# Stepwise changes to a nanobody directed at a SpoVG family protein

The target is the SpoVG family protein of Chakrabartyella piscis.

Target sequence: MKIDVKIGDIRENANPKAYATAVLDNCFVVSGIRILNGKHGDFVAMPSYKNSKGEYTDYCHPITKEFKKEFNSAILEAFEQKQLQSLEHEEAPNWSQQQTM

Starting nanobody (VHH), numbered sequentially along the chain: EVQLVESGGGLVQPGGSLRLSCAASGVTSGSLFSGWFRQAPGKGREFVATHNLWAGDGRTNYADSVKGRFTISRDNAGNSVYLQMNSLRAEDTAVYYCLFDFVVDEVNYITKKYWGQGTQVTVSS

The predicted pose of the binder on its target:
């Protein structure tokens, strides 16, 4: 299955770190995907709603373990590339030695 | 406060090896994202190697120009990151910067980036 990912603007000092959209086989779009930071690093959250019991339910999700890995990896790989590009253009800070002259 | 100490740079002949280290202090938990970037004279900064956690799984990533020659690693606590540089070439000459992304708000899992001051690596005969 072809997965084309668009990563939105990286949100500095925020969680979610970014939003994503995935187009599957050029014929189906999933929007409102969140890239979250948690206790164990970055992970992908599907678009979801909070039901009357206060529990989150996904609007859609991969139904096989294999596709879940493929889908999540595609999202996180696209995010990593955008993150690296952002870091390459960030000014090099001189925090601890900067102001003693 | 967070402090970064870089070491291991210097002058080396082509084909030689260096090991860069960057250690962080003043942090309460290990980094979830760390890496090395470099800037050669007259060039923009480029990514070299990163270590990232995706749902508990460690992932390393390398620039194409260094694959097979450089290896990123970190300590178990995630407060130190290393770059083993083998088979060095003249084009590897640059200032190398470490980067950590530390959790600063454990309730919302907000992180902050911290850059090292840079260490010079010079590869020359």
């Amino acid at each position: 299955m072809k997965i084309d990912v668009k990563i939105g603007d990286i949100r500095e000092n925020a969680n979610p770190k970014a939003y994503a959209t995935a187009v599957l086989d050029n014929c189906f779009v999933v929007s409102g995907i969140r890239i979250l930071n948690g206790k164990h690093g970055d992970f992908v959250a599907m678009p979801s709603y909070k039901n009357s019991k206060g529990e989150y339910t996904d609007y859609c999700h991969p139904i096989t373990k294999e596709f879940k890995k493929e889908f999540n990896s595609a999202i996180l790989e696209a995010f990593e590339q955008k993150q690296l590009q952002s870091l390459e253009h960030e000014e090099a800070p001189n925090w601890s030695q900067q102001q003693t002259m | 406060e967070v402090q970064l100490v870089e070491s291991g740079g210097g002058l080396v002949q082509p084909g030689g090896s260096l090991r860069l280290s960057c250690a962080a202090s003043g942090v309460t938990s290990g980094s979830l994202f760390s890496g090395w970037f470099r800037q050669a004279p007259g060039k923009g900064r480029e990514f070299v190697a990163t270590h990232n956690l995706w749902a508990g799984d460690g992932r390393t990533n390398y620039a194409d120009s260094v694959k097979g020659r450089f290896t990123i690693s970190r300590d178990n606590a995630g407060n130190s990151v290393y770059l083993q540089m083998n088979s060095l070439r003249a084009e590897d000459t640059a200032v190398y910067y470490c980067l950590f992304d530390f959790v600063v708000d454990e309730v919302n899992y907000i992180t902050k980036k911290y850059w090292g001051q840079g260490t010079q690596v010079t590869v020359s005969s």

All structures and effects on binding described here are computed predictions, not laboratory measurements.

## 1. Leu32→Ile, Asn52→Phe and Gly56→Ala

Leu32→Ile in the binder's CDR1, made with Asn52→Phe and Gly56→Ala in CDR2, is predicted to be strongly deleterious. In the starting design, Leu32 rests against target Gly41, Asn52 lies at the edge of target Asp42, Glu80 and Gln83, and Gly56 shares a backbone hydrogen bond with target His40.

The variant cannot be placed reliably on the target, so its contacts are unknown. A phenyl ring may fit poorly among those polar residues, or the loop may need glycine's flexibility, but the effects cannot be separated. The starting design remains the current lead.

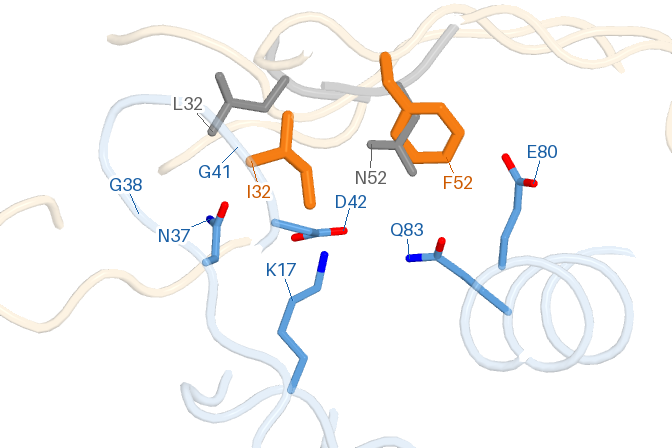
Asn52→Phe and Leu32→Ile, laid onto the starting pose near target Lys17, Asn37, Gly41, Asp42, Glu80 and Gln83, with old side chains gray, new ones orange and target residues blue. Each close-up shows one of several predicted models, with close polar atoms joined by dashes; only those that persist from model to model count as bonds in the text.

## 2. Ala55→Tyr

Ala55→Tyr in CDR2 is predicted to be beneficial and is kept. Alanine makes only backbone hydrogen bonds, with target His40 and Asp42. Tyrosine retains the latter, lies against target Phe43, Asn72 and Leu76, and hydrogen-bonds to Asn72 and the Val44 backbone.

Its ring and hydroxyl plausibly reach a partly hydrophobic, partly polar surface that a methyl group cannot. Nearby, binder Asn52 gains a hydrogen bond to target Asp42, while binder Arg59 loses its salt bridge to target Glu77.

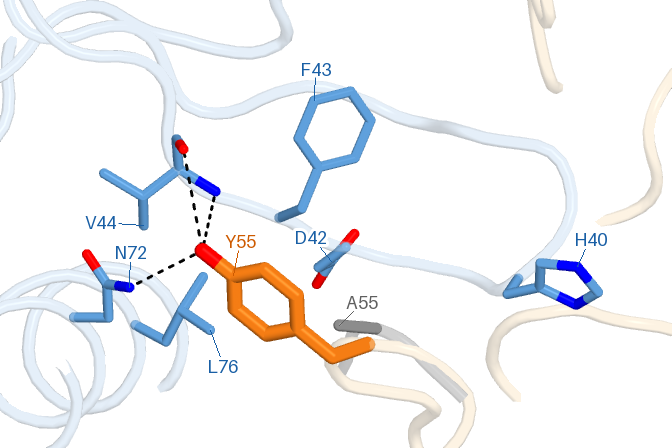
Ala55→Tyr with target His40, Asp42, Phe43, Val44, Asn72 and Leu76.

## 3. Asn52→Arg and Lys113→Arg

Pairing Asn52→Arg in CDR2 with Lys113→Arg in CDR3 is predicted to be beneficial, and both enter the current lead. Where Asn52 offers a hydrogen bond to target Asp42, Arg52 forms salt bridges with Asp42 and Glu80 and a hydrogen bond to Gln83. Arg113 keeps lysine's salt bridge to target Glu12 and its contact with Leu87, and adds a salt bridge to Glu90.

Arginine's broad, positively charged guanidinium group can engage neighboring carboxylates together, which probably suits these acidic patches. Neither change can be credited alone.

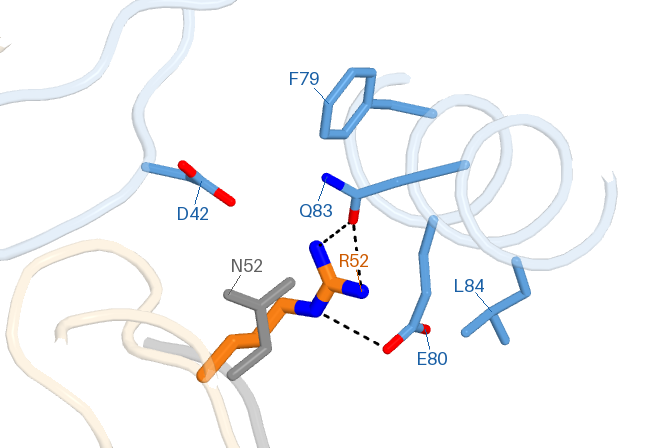
Asn52→Arg with target Asp42, Phe79, Glu80, Gln83 and Leu84.

## 4. Phe33→His and Arg113→Ser

Phe33→His in CDR1 with Arg113→Ser in CDR3 is predicted to be strongly deleterious, and neither is retained. Phe33 covers Gln83 and Leu87 on a target helix, whereas histidine only grazes Lys17, Asn37 and Asp42. Serine gives up the salt bridges to target Glu12 and Glu90 and the contact with Leu87. Binder Arg52 also loses its bridge to target Asp42. The cost likely reflects losing hydrophobic cover and charge pairing at once.

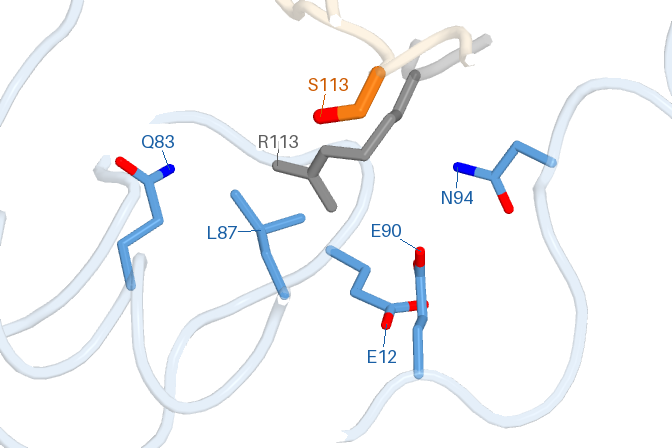
Arg113→Ser with target Glu12, Gln83, Leu87 and Glu90.

## 5. Tyr55→Phe and Asp101→Asn

The combination of Tyr55→Phe in CDR2 and Asp101→Asn in CDR3 is predicted to be strongly deleterious and is discarded. The binder adopts a different pose, in which Phe55 has none of tyrosine's contacts and no stable partner. Residue 101 goes from marginal contact with target Gln83 to a hydrogen bond with Glu80. Removing the hydroxyl, the negative charge or both may favor this rearrangement.

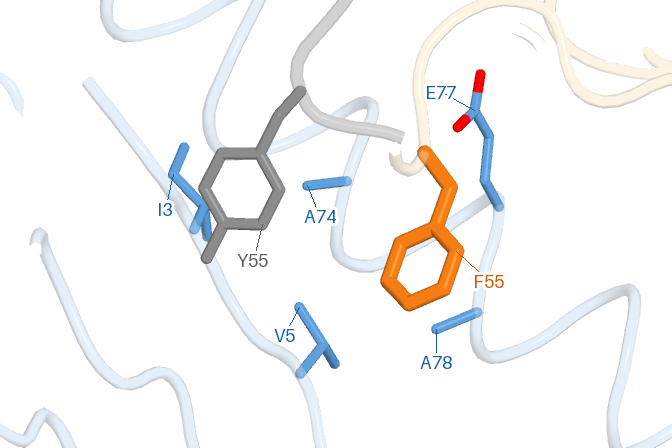
Tyr55→Phe, with the old binder laid onto the new pose, near target Ile3, Val5, Ala74, Glu77 and Ala78.

## 6. Gly56→Gln and Asp101→Ser

Together, Gly56→Gln and Asp101→Ser are predicted to be deleterious, so the current lead stands. The pose again shifts. The backbone of residue 56 bonds to target Glu77 instead of His40, and Ser101 hydrogen-bonds to target Glu80.

Both neutral replacements of Asp101 thus end up beside Glu80, which an acidic residue might repel. Each comes with a CDR2 change, however, so this explanation is tentative.

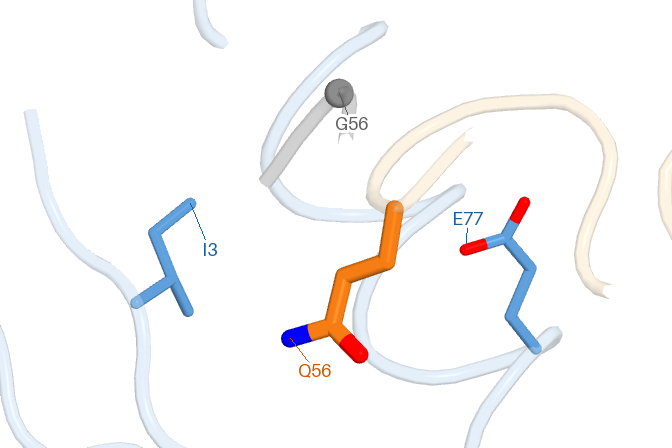
Gly56→Gln, with the old binder laid onto the new pose, near target Ile3 and Glu77.

## 7. Asp101→Glu

Asp101→Glu alone is predicted to be neutral and is not adopted at this step. Aspartate only brushes target Gln83, and glutamate is similarly peripheral to Lys17 and Gln83. Binder Trp115 loses its contact with target Glu90. With the charge preserved, the extra length appears to matter little.

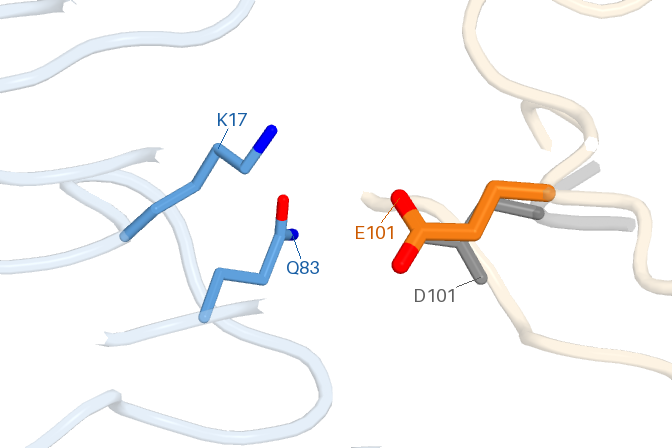
Asp101→Glu with target Lys17 and Gln83.

## 8. Thr111→Gln and Lys112→Ser

The CDR3 changes Thr111→Gln and Lys112→Ser are predicted to be neutral, leaving the current lead in place. Both original residues make only glancing contact. Gln111 hydrogen-bonds to target Asn37 and Ser112 to target Asn13, but the backbone of binder Tyr109 loses its own bond to Asn37. The gains and the loss may offset each other.

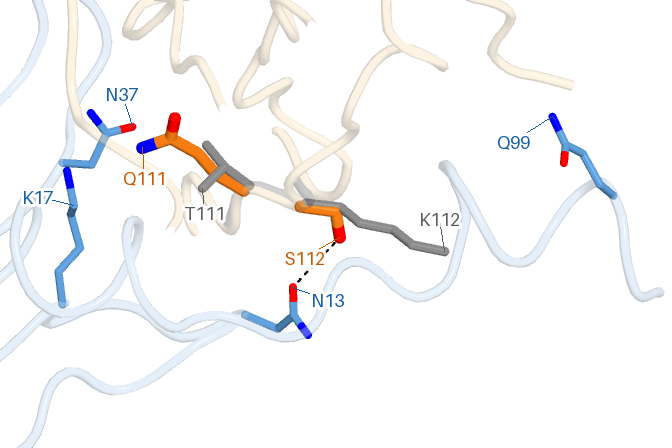
Thr111→Gln and Lys112→Ser with target Asn13, Lys17, Asn37 and Gln99.

## 9. Tyr55→Asn

Tyr55→Asn is predicted to be neutral, and tyrosine stays. Asparagine preserves the backbone bond with target Asp42 and the contact with Phe43, but not the interactions with Val44, Asn72 and Leu76.

Its neighbors may compensate: binder Trp54 trades target Glu77 and Glu80 for Ile35 and Val44, and binder Arg59 reaches target Leu76. An aromatic ring at position 55 therefore seems dispensable.

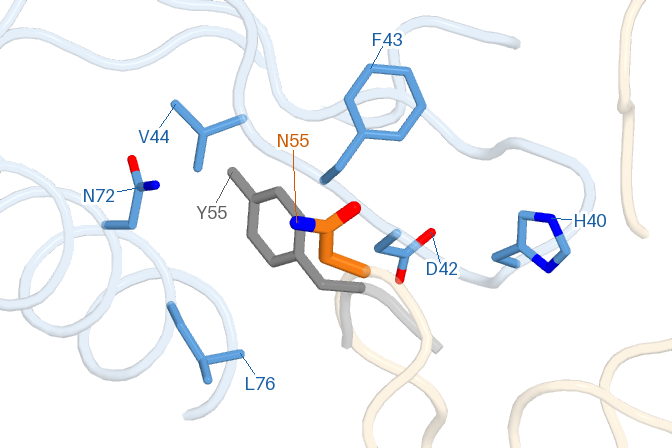
Tyr55→Asn with target His40, Asp42, Phe43, Val44, Asn72 and Leu76.

## 10. Trp54→Leu and Tyr55→Phe

In CDR2, Trp54→Leu plus Tyr55→Phe is predicted to be strongly deleterious and is dropped. Leucine keeps tryptophan's contacts with target Asp42 and Leu76 but loses Glu77 and Glu80. Phenylalanine touches only target Phe43, without the hydrogen bonds to Asp42, Val44 and Asn72.

Both Phe55 variants fare badly while Asn55 is tolerated, suggesting that a side chain larger than alanine needs a polar group here. Phe55 is not tested alone in either case.

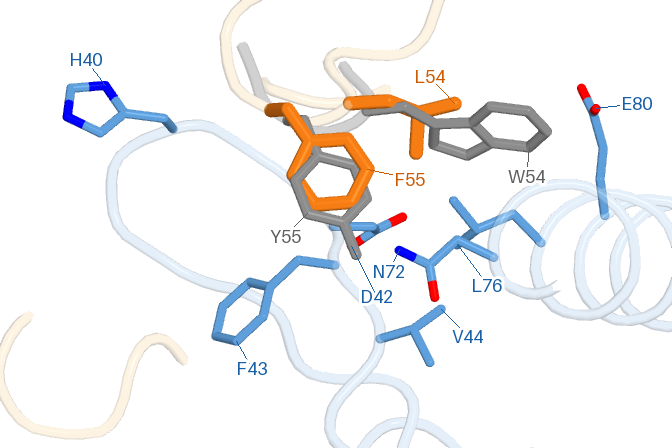
Trp54→Leu and Tyr55→Phe with target Asp42, Phe43, Val44, Asn72, Leu76 and Glu80.

## 11. Trp54→Arg, Asp57→Glu and Asp101→Glu

The set Trp54→Arg, Asp57→Glu and Asp101→Glu is predicted to be beneficial, and all three pass into the current lead. Trp54 lies on a largely acidic surface of target Asp42, Leu76, Glu77 and Glu80. Arginine still touches Asp42 and Leu76, and adds salt bridges to Asp42 and Glu80 and a hydrogen bond to the Leu76 backbone. Binder Tyr55 also gains a backbone bond with target His40.

Residue 57 has no stable contact before or after, and Glu101, neutral in step 7, remains peripheral. Charge pairing by Arg54 is thus the likeliest explanation, although it is not isolated.

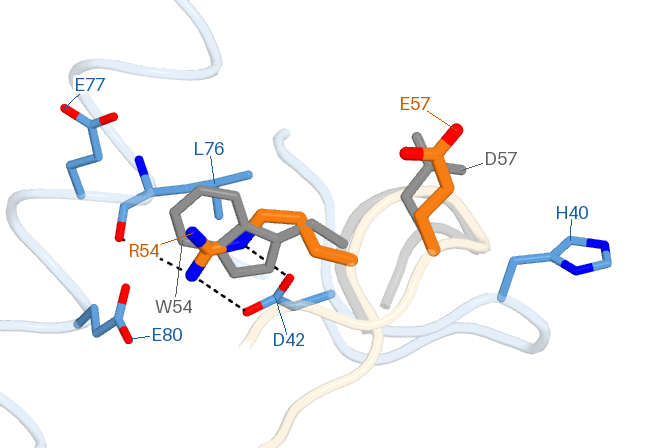
Trp54→Arg and Asp57→Glu with target His40, Asp42, Leu76, Glu77 and Glu80.

## 12. Phe33→Leu

Phe33→Leu is predicted to be deleterious, so phenylalanine is retained. The ring sits against target Gln83 and Leu87, which leucine scarcely reaches. The backbone bond between binder Leu53 and target Asp42 also disappears. Hydrophobicity alone seems insufficient, and the larger, flat ring may both cover the helix and help seat CDR2.

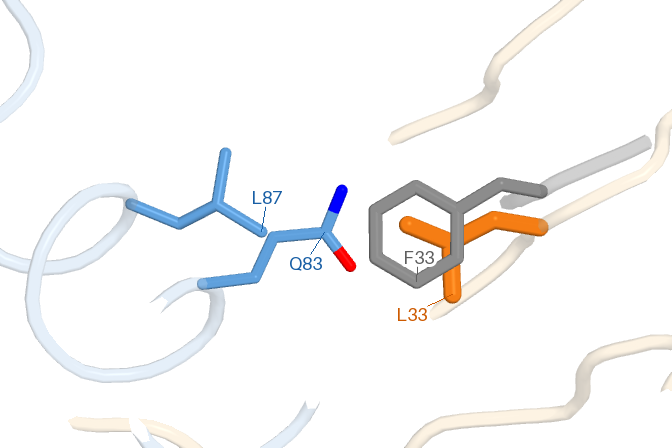
Phe33→Leu with target Gln83 and Leu87.

## 13. Ser29→Leu

Ser29→Leu in CDR1 is predicted to be neutral and is not kept. Neither residue makes lasting contact with the target, so the added hydrophobic surface apparently has nothing to cover.

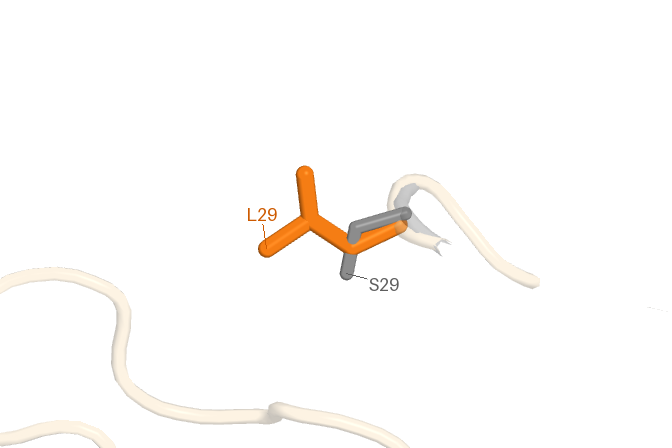
Ser29→Leu, with no target residue close enough to be drawn.

## 14. Ser29→Leu and Ser31→Ala

Combining Ser29→Leu with Ser31→Ala is also predicted to be neutral, and the current lead is unchanged. Both CDR1 positions lack a stable target partner before and after, which probably explains the tolerance.

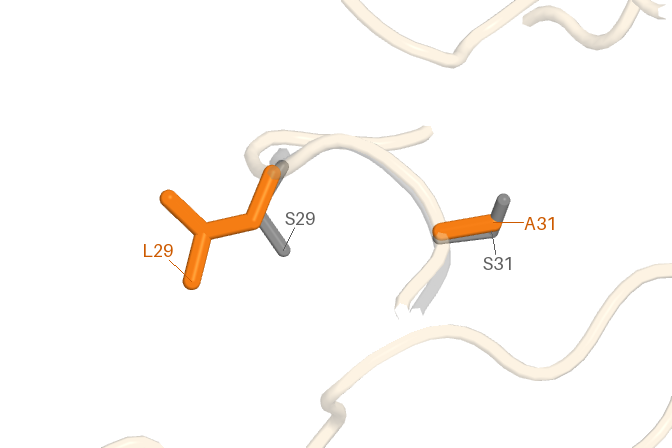
Ser29→Leu and Ser31→Ala, with no target residue close enough to be drawn.

## 15. Tyr109→Leu, Ile110→Ser and Arg113→Tyr

In CDR3, Tyr109→Leu, Ile110→Ser and Arg113→Tyr are jointly predicted to be neutral and are not carried forward. Leu109 keeps the backbone hydrogen bond to target Asn37 but covers only Gly38, where tyrosine spans Asn37 to Lys39. Ser110 retains contact with target Asn13 and Ala14 and adds a hydrogen bond to Asn13. Tyr113 stays on target Leu87, exchanging its predecessor's salt bridges for contact with Glu12 and a hydrogen bond to Gln83.

Elsewhere, binder Arg52 and Leu53 lose bonds to target Asp42, while binder Glu101 pairs with target Lys17 and binder Thr111 with the target Asn13 backbone. These exchanges may roughly balance.

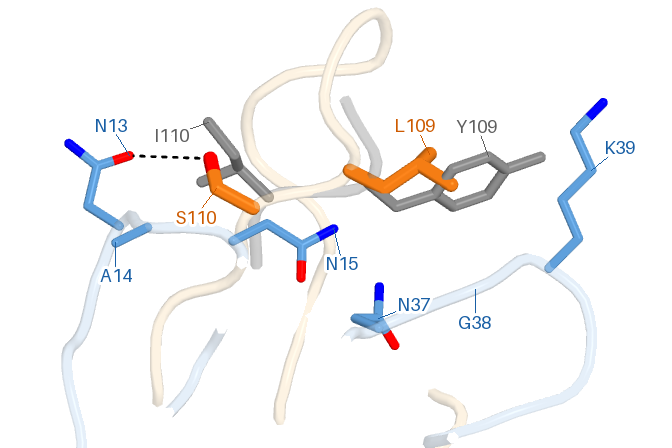
Tyr109→Leu and Ile110→Ser with target Asn13, Ala14, Asn15, Asn37, Gly38 and Lys39.

## 16. Ser31→Ala

On its own, Ser31→Ala is predicted to be neutral, and serine remains. As in step 14, neither side chain engages the target, so removing the hydroxyl appears to cost nothing.

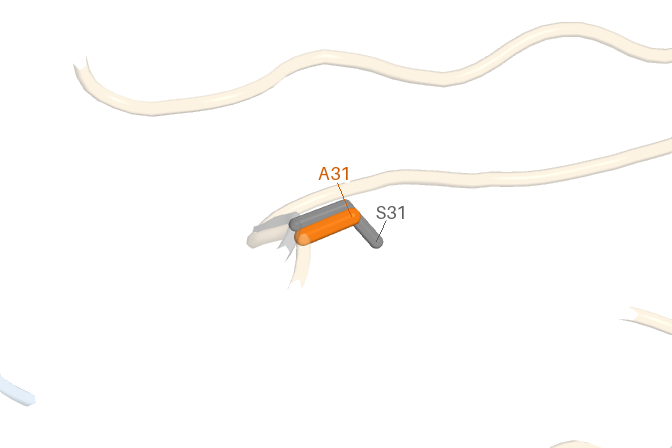
Ser31→Ala, with no target residue close enough to be drawn.

## 17. Arg52→Leu

Arg52→Leu is predicted to be deleterious and is rejected. Leucine still touches target Glu80 but cannot form the salt bridges to Asp42 and Glu80 or the hydrogen bond to Gln83. Binder Leu53 and Tyr55 also lose their backbone bonds with target Asp42. Arginine's polar network seems to outweigh its proximity to the like charge of target Lys17, and may hold CDR2 against the target strand.

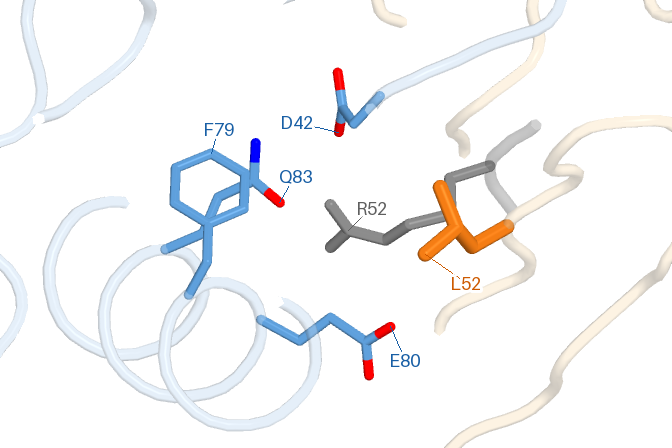
Arg52→Leu with target Asp42, Phe79, Glu80 and Gln83.

## The final design and what the predictions favor

The best design is that of step 11, which is predicted to be far better than the start. It carries Asn52→Arg, Trp54→Arg, Ala55→Tyr, Asp57→Glu, Asp101→Glu and Lys113→Arg.

Final sequence: EVQLVESGGGLVQPGGSLRLSCAASGVTSGSLFSGWFRQAPGKGREFVATHRLRYGEGRTNYADSVKGRFTISRDNAGNSVYLQMNSLRAEDTAVYYCLFEFVVDEVNYITKRYWGQGTQVTVSS

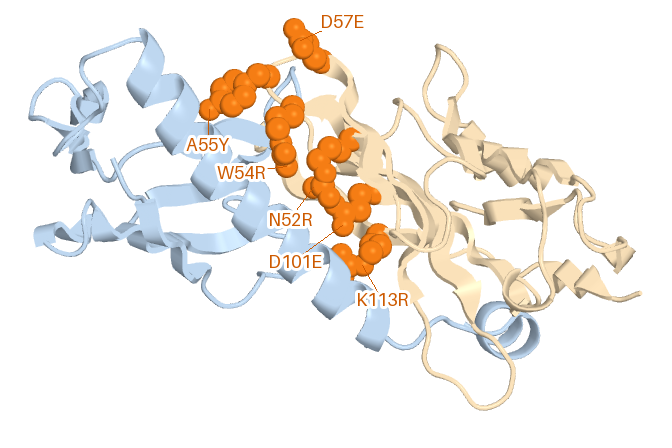
The final complex, with the target pale blue, the binder pale orange and side chains that differ from the start as orange spheres.

The predictions favor a CDR2 whose backbone pairs with target His40 and Asp42 and whose side chains bring positive charge to Asp42 and Glu80. Binder Arg52 has direct support, and Arg54 is supported as part of a combination. At position 55, tyrosine improves on alanine, and asparagine does about as well as tyrosine.

The target helix around Leu87 is best met by hydrophobic cover, supplied by binder Phe33 alongside the untested Phe37, Phe47, Leu99 and Trp115. In CDR3, residues 108 to 110 meet the target around Asn13 and Asn37, and Arg113 pairs with target Glu12 and Glu90, although tyrosine at 113 is tolerated in one combination. The changes at binder positions 29 and 31 offer no predicted gain.

The predictions disfavor leucine at binder positions 33 and 52. On the weaker evidence of combined changes, they also argue against phenylalanine at 52 or 55, leucine at 54, histidine at 33, serine at 113, replacing Gly56 and removing the negative charge at 101.